User: An arginine, flanked by two more at the end of a helix, stands out at this site on a UbiC transcription regulator-associated domain-containing protein from a Candidatus Rokubacteria bacterium.

The target sequence is: MNRQYYALTSQNPQLLGWRIVGLGVTAAEAERVAIATLPPLRADDLFAQTDHRNLRIVSRTEARRRYGITDHVVTSYYETDADRFLGDHQEA

The starting antibody Fv is: VH: QVQLQQSAAELARPGASVKMSCKASGYTFTGFAMHWIKQRPGQGLEWIGYILPIYDDAEYNQKFRDKTTLTADKSSSTAYMQLSSLTSEDSAVYYCARQYTPDLAFAYWGQGTLVTVSA VL: QAVVTQESALTTSPGETVTLTCRSSTGAVTTSDYPNWVQEKPDHLFTGLIGGTSNRVPGVPARFSGSLIGDKAALTITGAQTEDEAIYFCALDGADYSVFGGGTKLTVL

Backbone model:
Amino acid sequence: MNRQYYALTSQNPQLLGWRIVGLGVTAAEAERVAIATLPPLRADDLFAQTDHRNLRIVSRTEARRRYGITDHVVTSYYETDADRFLGDHQEA
Amino acid sequence: QVQLQQSAAELARPGASVKMSCKASGYTFTGFAMHWIKQRPGQGLEWIGYILPIYDDAEYNQKFRDKTTLTADKSSSTAYMQLSSLTSEDSAVYYCARQYTPDLAFAYWGQGTLVTVSA
Amino acid sequence: QAVVTQESALTTSPGETVTLTCRSSTGAVTTSDYPNWVQEKPDHLFTGLIGGTSNRVPGVPARFSGSLIGDKAALTITGAQTEDEAIYFCALDGADYSVFGGGTKLTVL
């Protein structure tokens, strides 16, 4: 496998977890793919603003360790909370 | 409220195996990594590894890879650690600790399970 | 693997500000080491305090803060209280493995 970096984002990490929006052999490649995948930044598009603000570029090892993203993870989808890794600010 | 309830103390002979549990409540068990940490009497802490309960998928500190097996049972919200081929060096208190965010690996701790290995 | 070094013991008084430090044998501690701080009180009562350098665990009092000072991670207790008497562990949470320091025994007199 030649891809070593993940670009991750989320609309709400506490509710939705993290999703993959880019992959690459380098961090720069993963970021370029993510920018091409995400909607363009616009002043009237709060969803695009949130995705760009939350964008993180991480190694494969870090994606697994901190974000629960492994070879088993299904990317870029909406699932029930019971089956989604929620490795962020979940508070009652 | 987040709670991690660990199983009772174990007394074992050298060469035996023990399996301890960490039962989670107050949160979505599959949503967070679970770490395991060893504390020998009067000493510091050693990181053993972690499990991703959603996939029953573990990673280990190389030092513990041949000693430990981490598993998770989603249906009971319980993480397990098995120690094999016990020696006196395995006498310690063992903790489970839950990740909270990508930044907060050791946010919530169980009460510990004491393992005593005695000839 | 890295060795993480902390002061073995510190003494402070109620109301004083005290800073505990965490040094890595491999170089300066940065945000990419994701420093975590954990408190141990008597009878093996462990509580996470801080991770990712400065992010508090929910419910941790605001008097606990984390930072980088020079080449070390630091835990600062602003206005120490008698119940803050405990052992404080630093951990550097690397992508491949985590390493704990030896712990600092904080005495509040």

How should I read the swaps?

Reply: All structures and outcomes here come from prediction, so real binding may differ. Numbering is sequential along each chain. Antibody residues are marked heavy or light, and unmarked ones, like that arginine, R65, are the target's. Each mutant is compared with the template, the best design so far.

User: Is heavy P102W, in CDR-H3, favourable or unfavourable for binding?

Reply: Unfavourable, the prediction says. The proline rests against R66, Y67 and D88, while the mutant finds no reliable placement. Tryptophan may be too bulky, or the loop may need proline's rigidity.

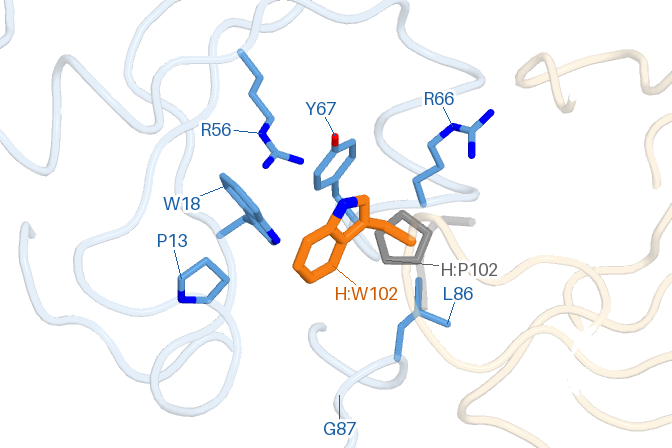
Heavy P102W near R66 and Y67, with the old side chain gray, the new one orange and target residues blue. Here and below, any dashes link polar atoms that lie close in one sampled model; the description keeps to bonds found in a majority of the models.

User: Hypothetically, would heavy G31P, heavy Y108V and light Y97H together make binding worse or better?

Reply: Worse, as modelled, with an uncertain pose. In the template, heavy G31 in CDR-H1 makes backbone hydrogen bonds with L86 and G87, while heavy Y108 grazes E91 and light Y97 grazes R65. Proline cannot donate a backbone hydrogen bond, but no swap can be singled out.

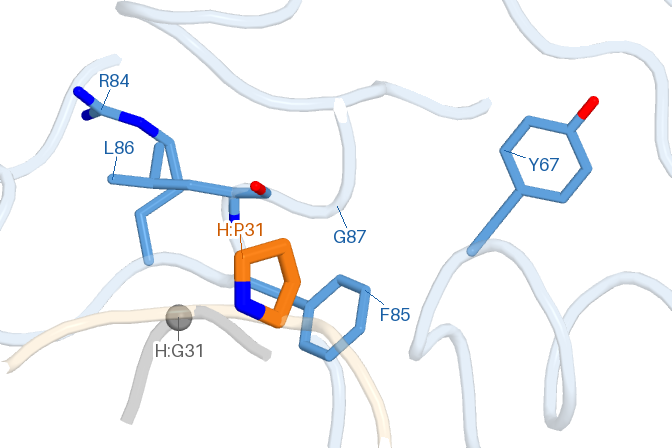
Heavy G31P laid onto the template's pose, near F85, L86 and G87.

User: Does light A95D, in CDR-L3, leave binding unchanged?

Reply: No, predicted binding drops sharply. The alanine makes a backbone hydrogen bond to R65, and the mutant has no dependable pose. An acid would seem to suit the nearby arginines, so the contacts don't explain the loss.

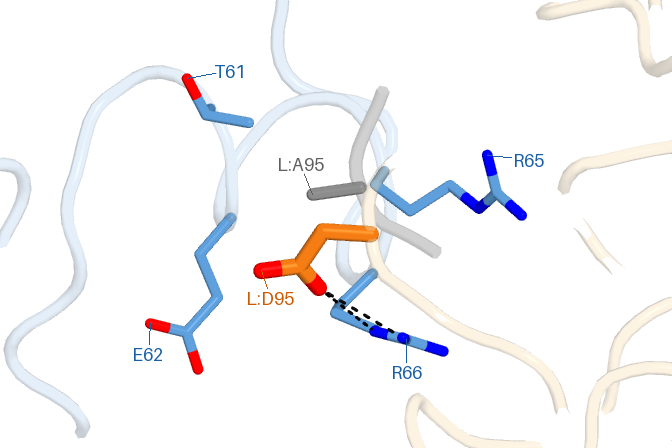
Light A95D near T61, E62, R65 and R66.

User: Does light A95D combined with heavy G31N and heavy L52Y strengthen or weaken the complex?

Reply: It strengthens the predicted complex greatly, and this mutant becomes the template. In CDR-H2, heavy L52 only contacts G68, whereas the tyrosine lies against R65, Y67 and G68 and hydrogen-bonds to the backbone of R65, R66 and G68. Light D95 keeps the backbone bond to R65, touches T61 and forms a salt bridge with R66.

The pose also shifts. Heavy position 31 leaves L86 and G87 to brush L15, L16 and G17, heavy F32 and heavy Y100 reach Q14, and heavy Y50 loses its hydrogen bond to R64. The tyrosine is a plausible contributor, since its hydroxyl can satisfy exposed backbone, but the credit belongs to the combination.

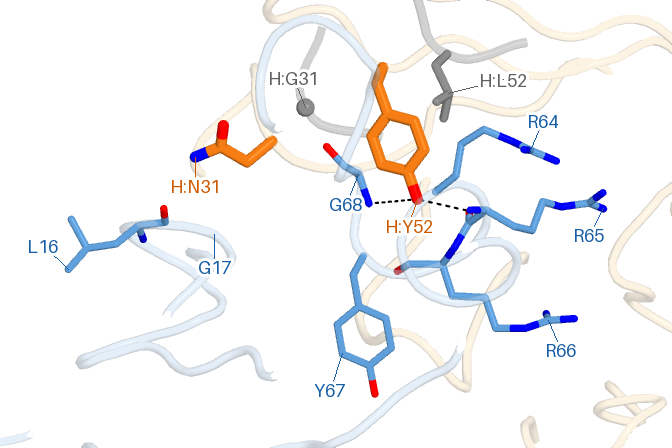
Heavy L52Y and heavy G31N, with L16, G17 and R64 through G68.

User: Are heavy Y50K, light D95G and light D96Y together favourable or unfavourable?

Reply: Very unfavourable in the prediction, which cannot settle on a pose. In the template, heavy Y50 lies against R65, light D95 pairs with R66, and light D96 skims R65. Adding a lysine while removing acids plausibly suits an arginine cluster badly, though the effects are not separated.

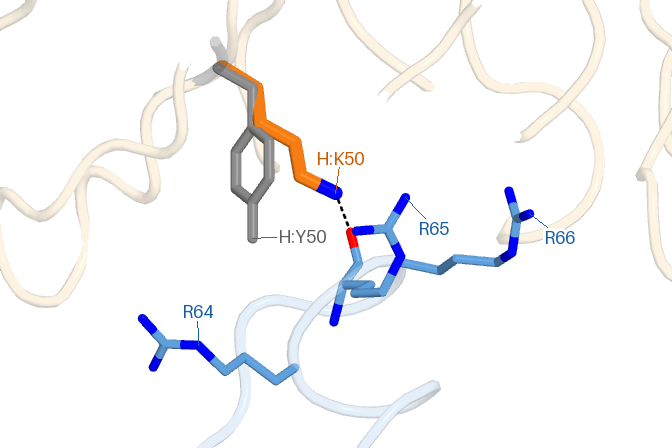
Heavy Y50K near R64, R65 and R66.

User: Would heavy Y100I, in CDR-H3, make binding worse or better?

Reply: Worse, by the prediction. The tyrosine leans on Q14 and makes a backbone hydrogen bond to it, while isoleucine keeps no lasting contact. The ring may help hold the loop where that bond can form.

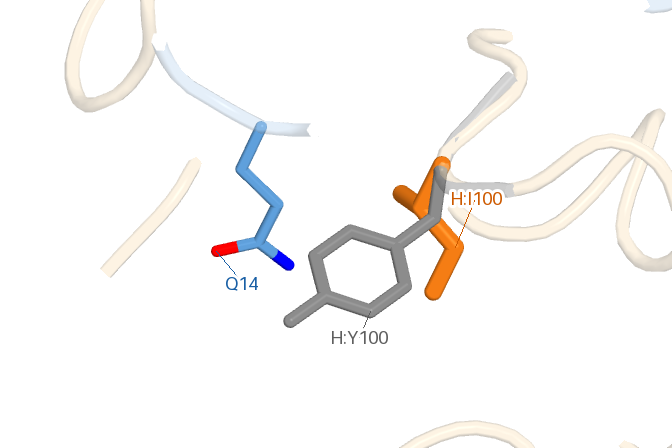
Heavy Y100I beside Q14.

User: Does light Y97F leave binding unchanged?

Reply: Yes, predicted binding is about the same, so the template stays. Either ring only brushes R65, suggesting that the hydroxyl adds little.

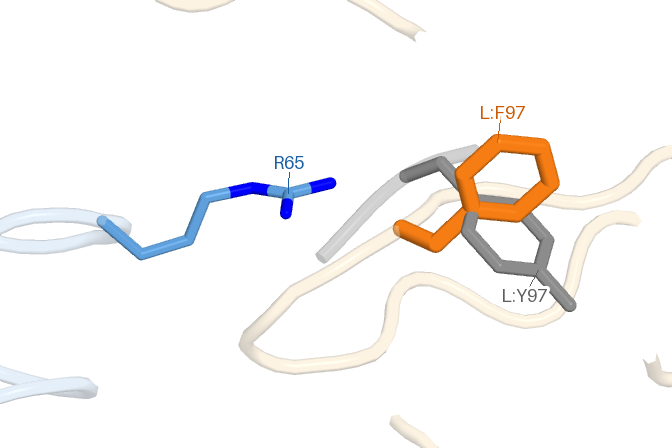
Light Y97F beside R65.

User: Does light D95Q strengthen or weaken the complex?

Reply: It is expected to do neither, and the aspartate stays. Glutamine gives up the salt bridge with R66 but keeps the T61 contact and the backbone bond to R65. The charge therefore seems dispensable in this template.

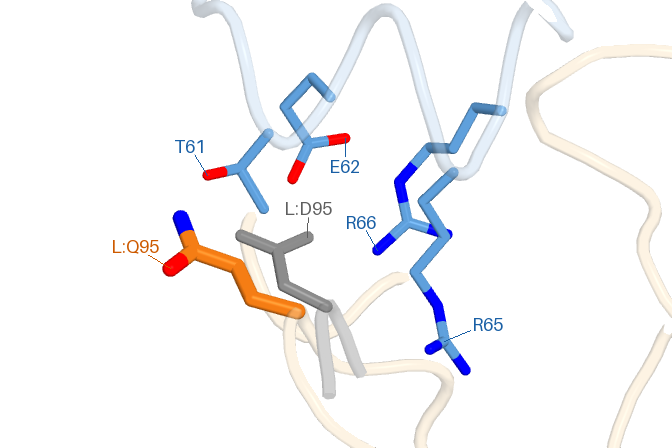
Light D95Q near T61, E62, R65 and R66.

User: Is the combination of heavy Y52D, heavy Q99E and light Y34H favourable or unfavourable?

Reply: Strongly unfavourable as computed, with no trustworthy pose. Heavy Y52 and heavy Q99 normally hydrogen-bond to the target's backbone around R66, and light Y34 bonds to E62 while lying against R66. Acids cannot ordinarily donate hydrogen bonds to backbone carbonyls, which may matter, but any of these swaps could be responsible.

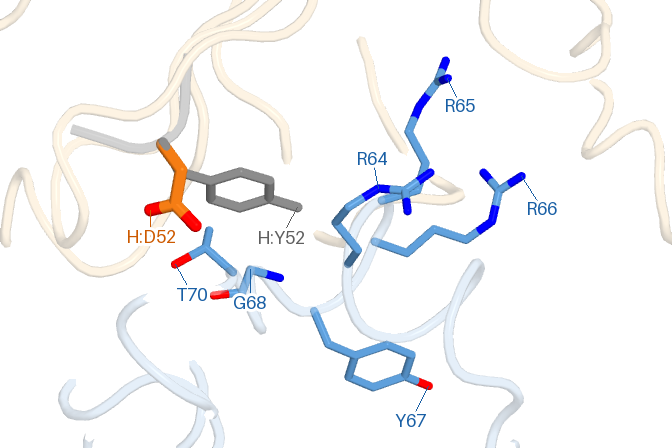
Heavy Y52D laid onto the template's pose, near R64 through G68 and T70.

User: Hypothetically, would light D93E, light G94A and light D96Q make binding worse or better?

Reply: Worse, in the model. Light E93 keeps the aspartate's salt bridges with R65 and R66 but loses its backbone bond to R66. Light A94 loses the glycine's backbone bond to R65, and light D95 loses its contacts with T61, R65 and R66. New backbone bonds, from light Q96 to R65 and heavy P102 to R66, apparently don't compensate. The exact shape of CDR-L3 seems to matter.

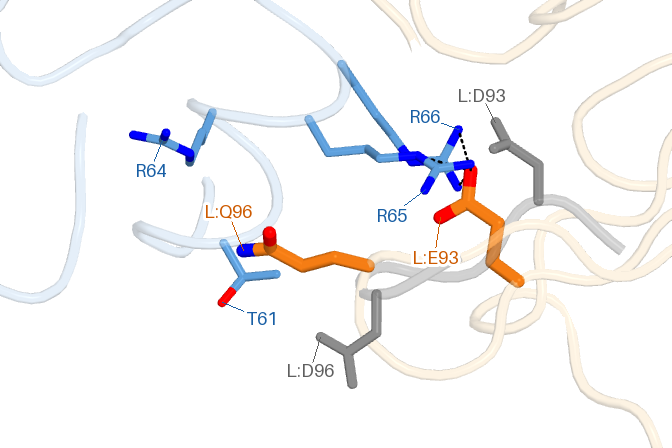
Light D93E and light D96Q near T61, R64, R65 and R66.

User: Does heavy P102A leave binding unchanged?

Reply: No, predicted binding falls a long way. Proline now contacts W18, R66 and Y67, and alanine loses W18, although heavy N31 gains a hydrogen bond to the L15 backbone. With both a larger and a smaller replacement faring worse, proline's particular shape or stiffness probably counts.

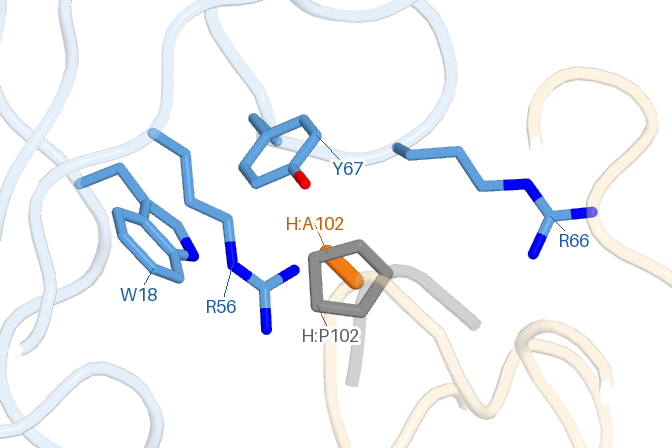
Heavy P102A near W18, R66 and Y67.

User: Does light D96Y alone strengthen or weaken the complex?

Reply: Neither, by the prediction, so it is not kept. A glancing contact with R65 gives way to a ring against T61. This suggests that the earlier loss alongside heavy Y50K and light D95G depends on at least one of those swaps.

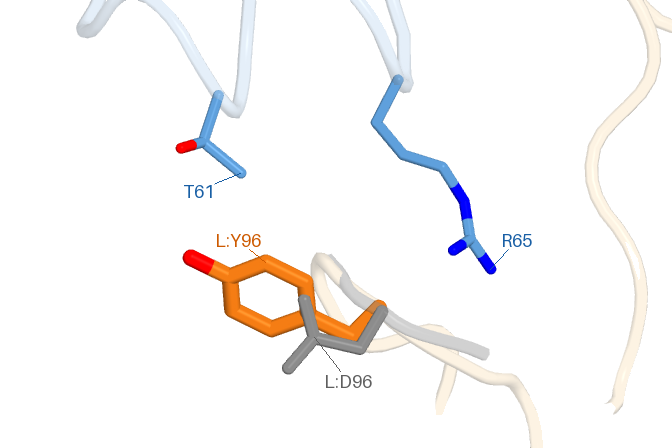
Light D96Y near T61 and R65.

User: Is heavy D56N, in CDR-H2, favourable or unfavourable?

Reply: Favourable, as modelled, and it joins the template. Neither side chain holds a stable contact with the target, but neighbouring heavy D57 gains hydrogen bonds to T70 and H72 and settles against H72. The effect looks indirect, perhaps because removing a charge lets the loop adjust.

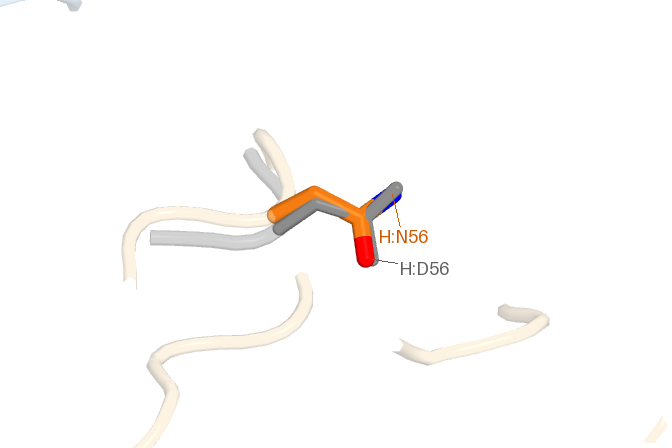
Heavy D56N, with no target residue close enough to draw.

User: Would heavy N31V make binding worse or better?

Reply: Better, in the prediction, and it too is carried forward. Asparagine contacts G17, while valine reaches both L16 and G17. A small nonpolar side chain plausibly suits the leucine's greasy surface.

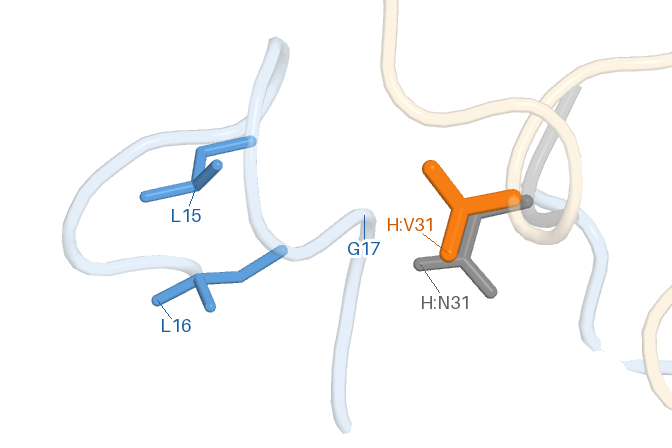
Heavy N31V near L15, L16 and G17.

User: Does heavy D57L leave binding unchanged?

Reply: No, predicted binding goes down, so the template stands. Leucine touches R64 and T70 but cannot keep the aspartate's hydrogen bond to T70. Heavy Y52 also loses its T70 contact and its bond to the G68 backbone. Added packing, of heavy W47 with R65 and heavy Y52 with Y67, seems a poor exchange for those polar links.

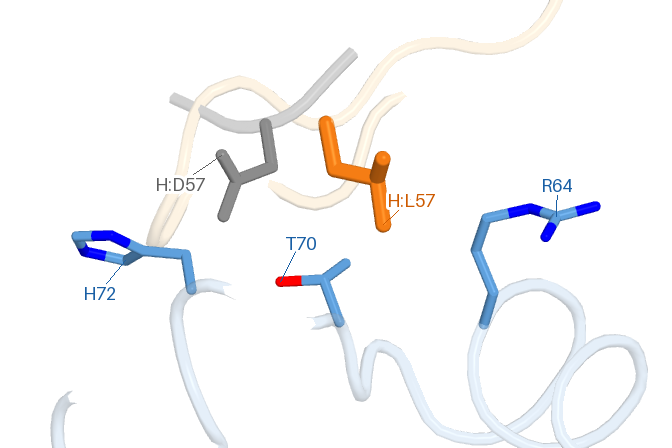
Heavy D57L near R64, T70 and H72.

User: Which design is best overall?

Reply: The one carrying heavy G31V, heavy L52Y, heavy D56N and light A95D. It is predicted to bind far better than the start, with a confidently modelled interface.

Its sequence is: VH: QVQLQQSAAELARPGASVKMSCKASGYTFTVFAMHWIKQRPGQGLEWIGYIYPIYNDAEYNQKFRDKTTLTADKSSSTAYMQLSSLTSEDSAVYYCARQYTPDLAFAYWGQGTLVTVSA VL: QAVVTQESALTTSPGETVTLTCRSSTGAVTTSDYPNWVQEKPDHLFTGLIGGTSNRVPGVPARFSGSLIGDKAALTITGAQTEDEAIYFCALDGDDYSVFGGGTKLTVL

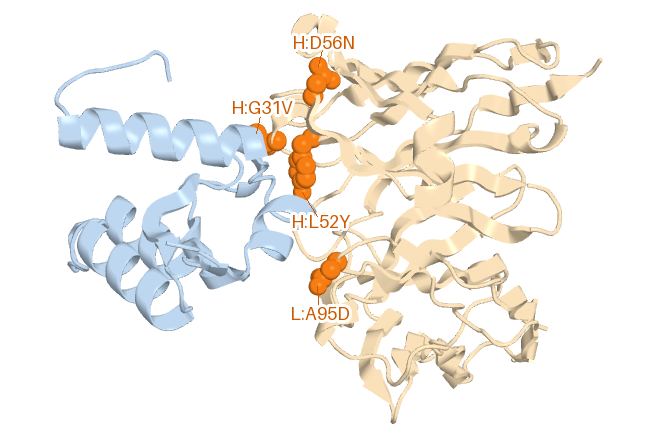
The final complex, target pale blue and binder pale orange, with side chains that differ from the start as orange spheres.

User: What does this target want from a binder?

Reply: The predictions favour a close, polar fit around R64 through G68. Light D93 pairs with R65 and R66, and heavy E59 with R64. Light G94 and light S98 hydrogen-bond to R65, while heavy Y52 and heavy Q99 bond to the target's backbone. Heavy Y50 and light Y34 lay aromatic rings against the arginines. Most of these roles rest on contacts and combined swaps.

Single swaps point to proline at heavy 102 against R66 and Y67, tyrosine at heavy 100 by Q14, valine at heavy 31 by L16, neutral asparagine at heavy 56, and a hydrogen-bonding aspartate at heavy 57 by T70. Light 95, 96 and 97 tolerate some change in the shifted pose.

The predictions argue against replacing that proline, trading hydrogen bonds for hydrophobic contact, reworking several CDR-L3 residues at once, or assuming that an extra acid helps just because arginines are near.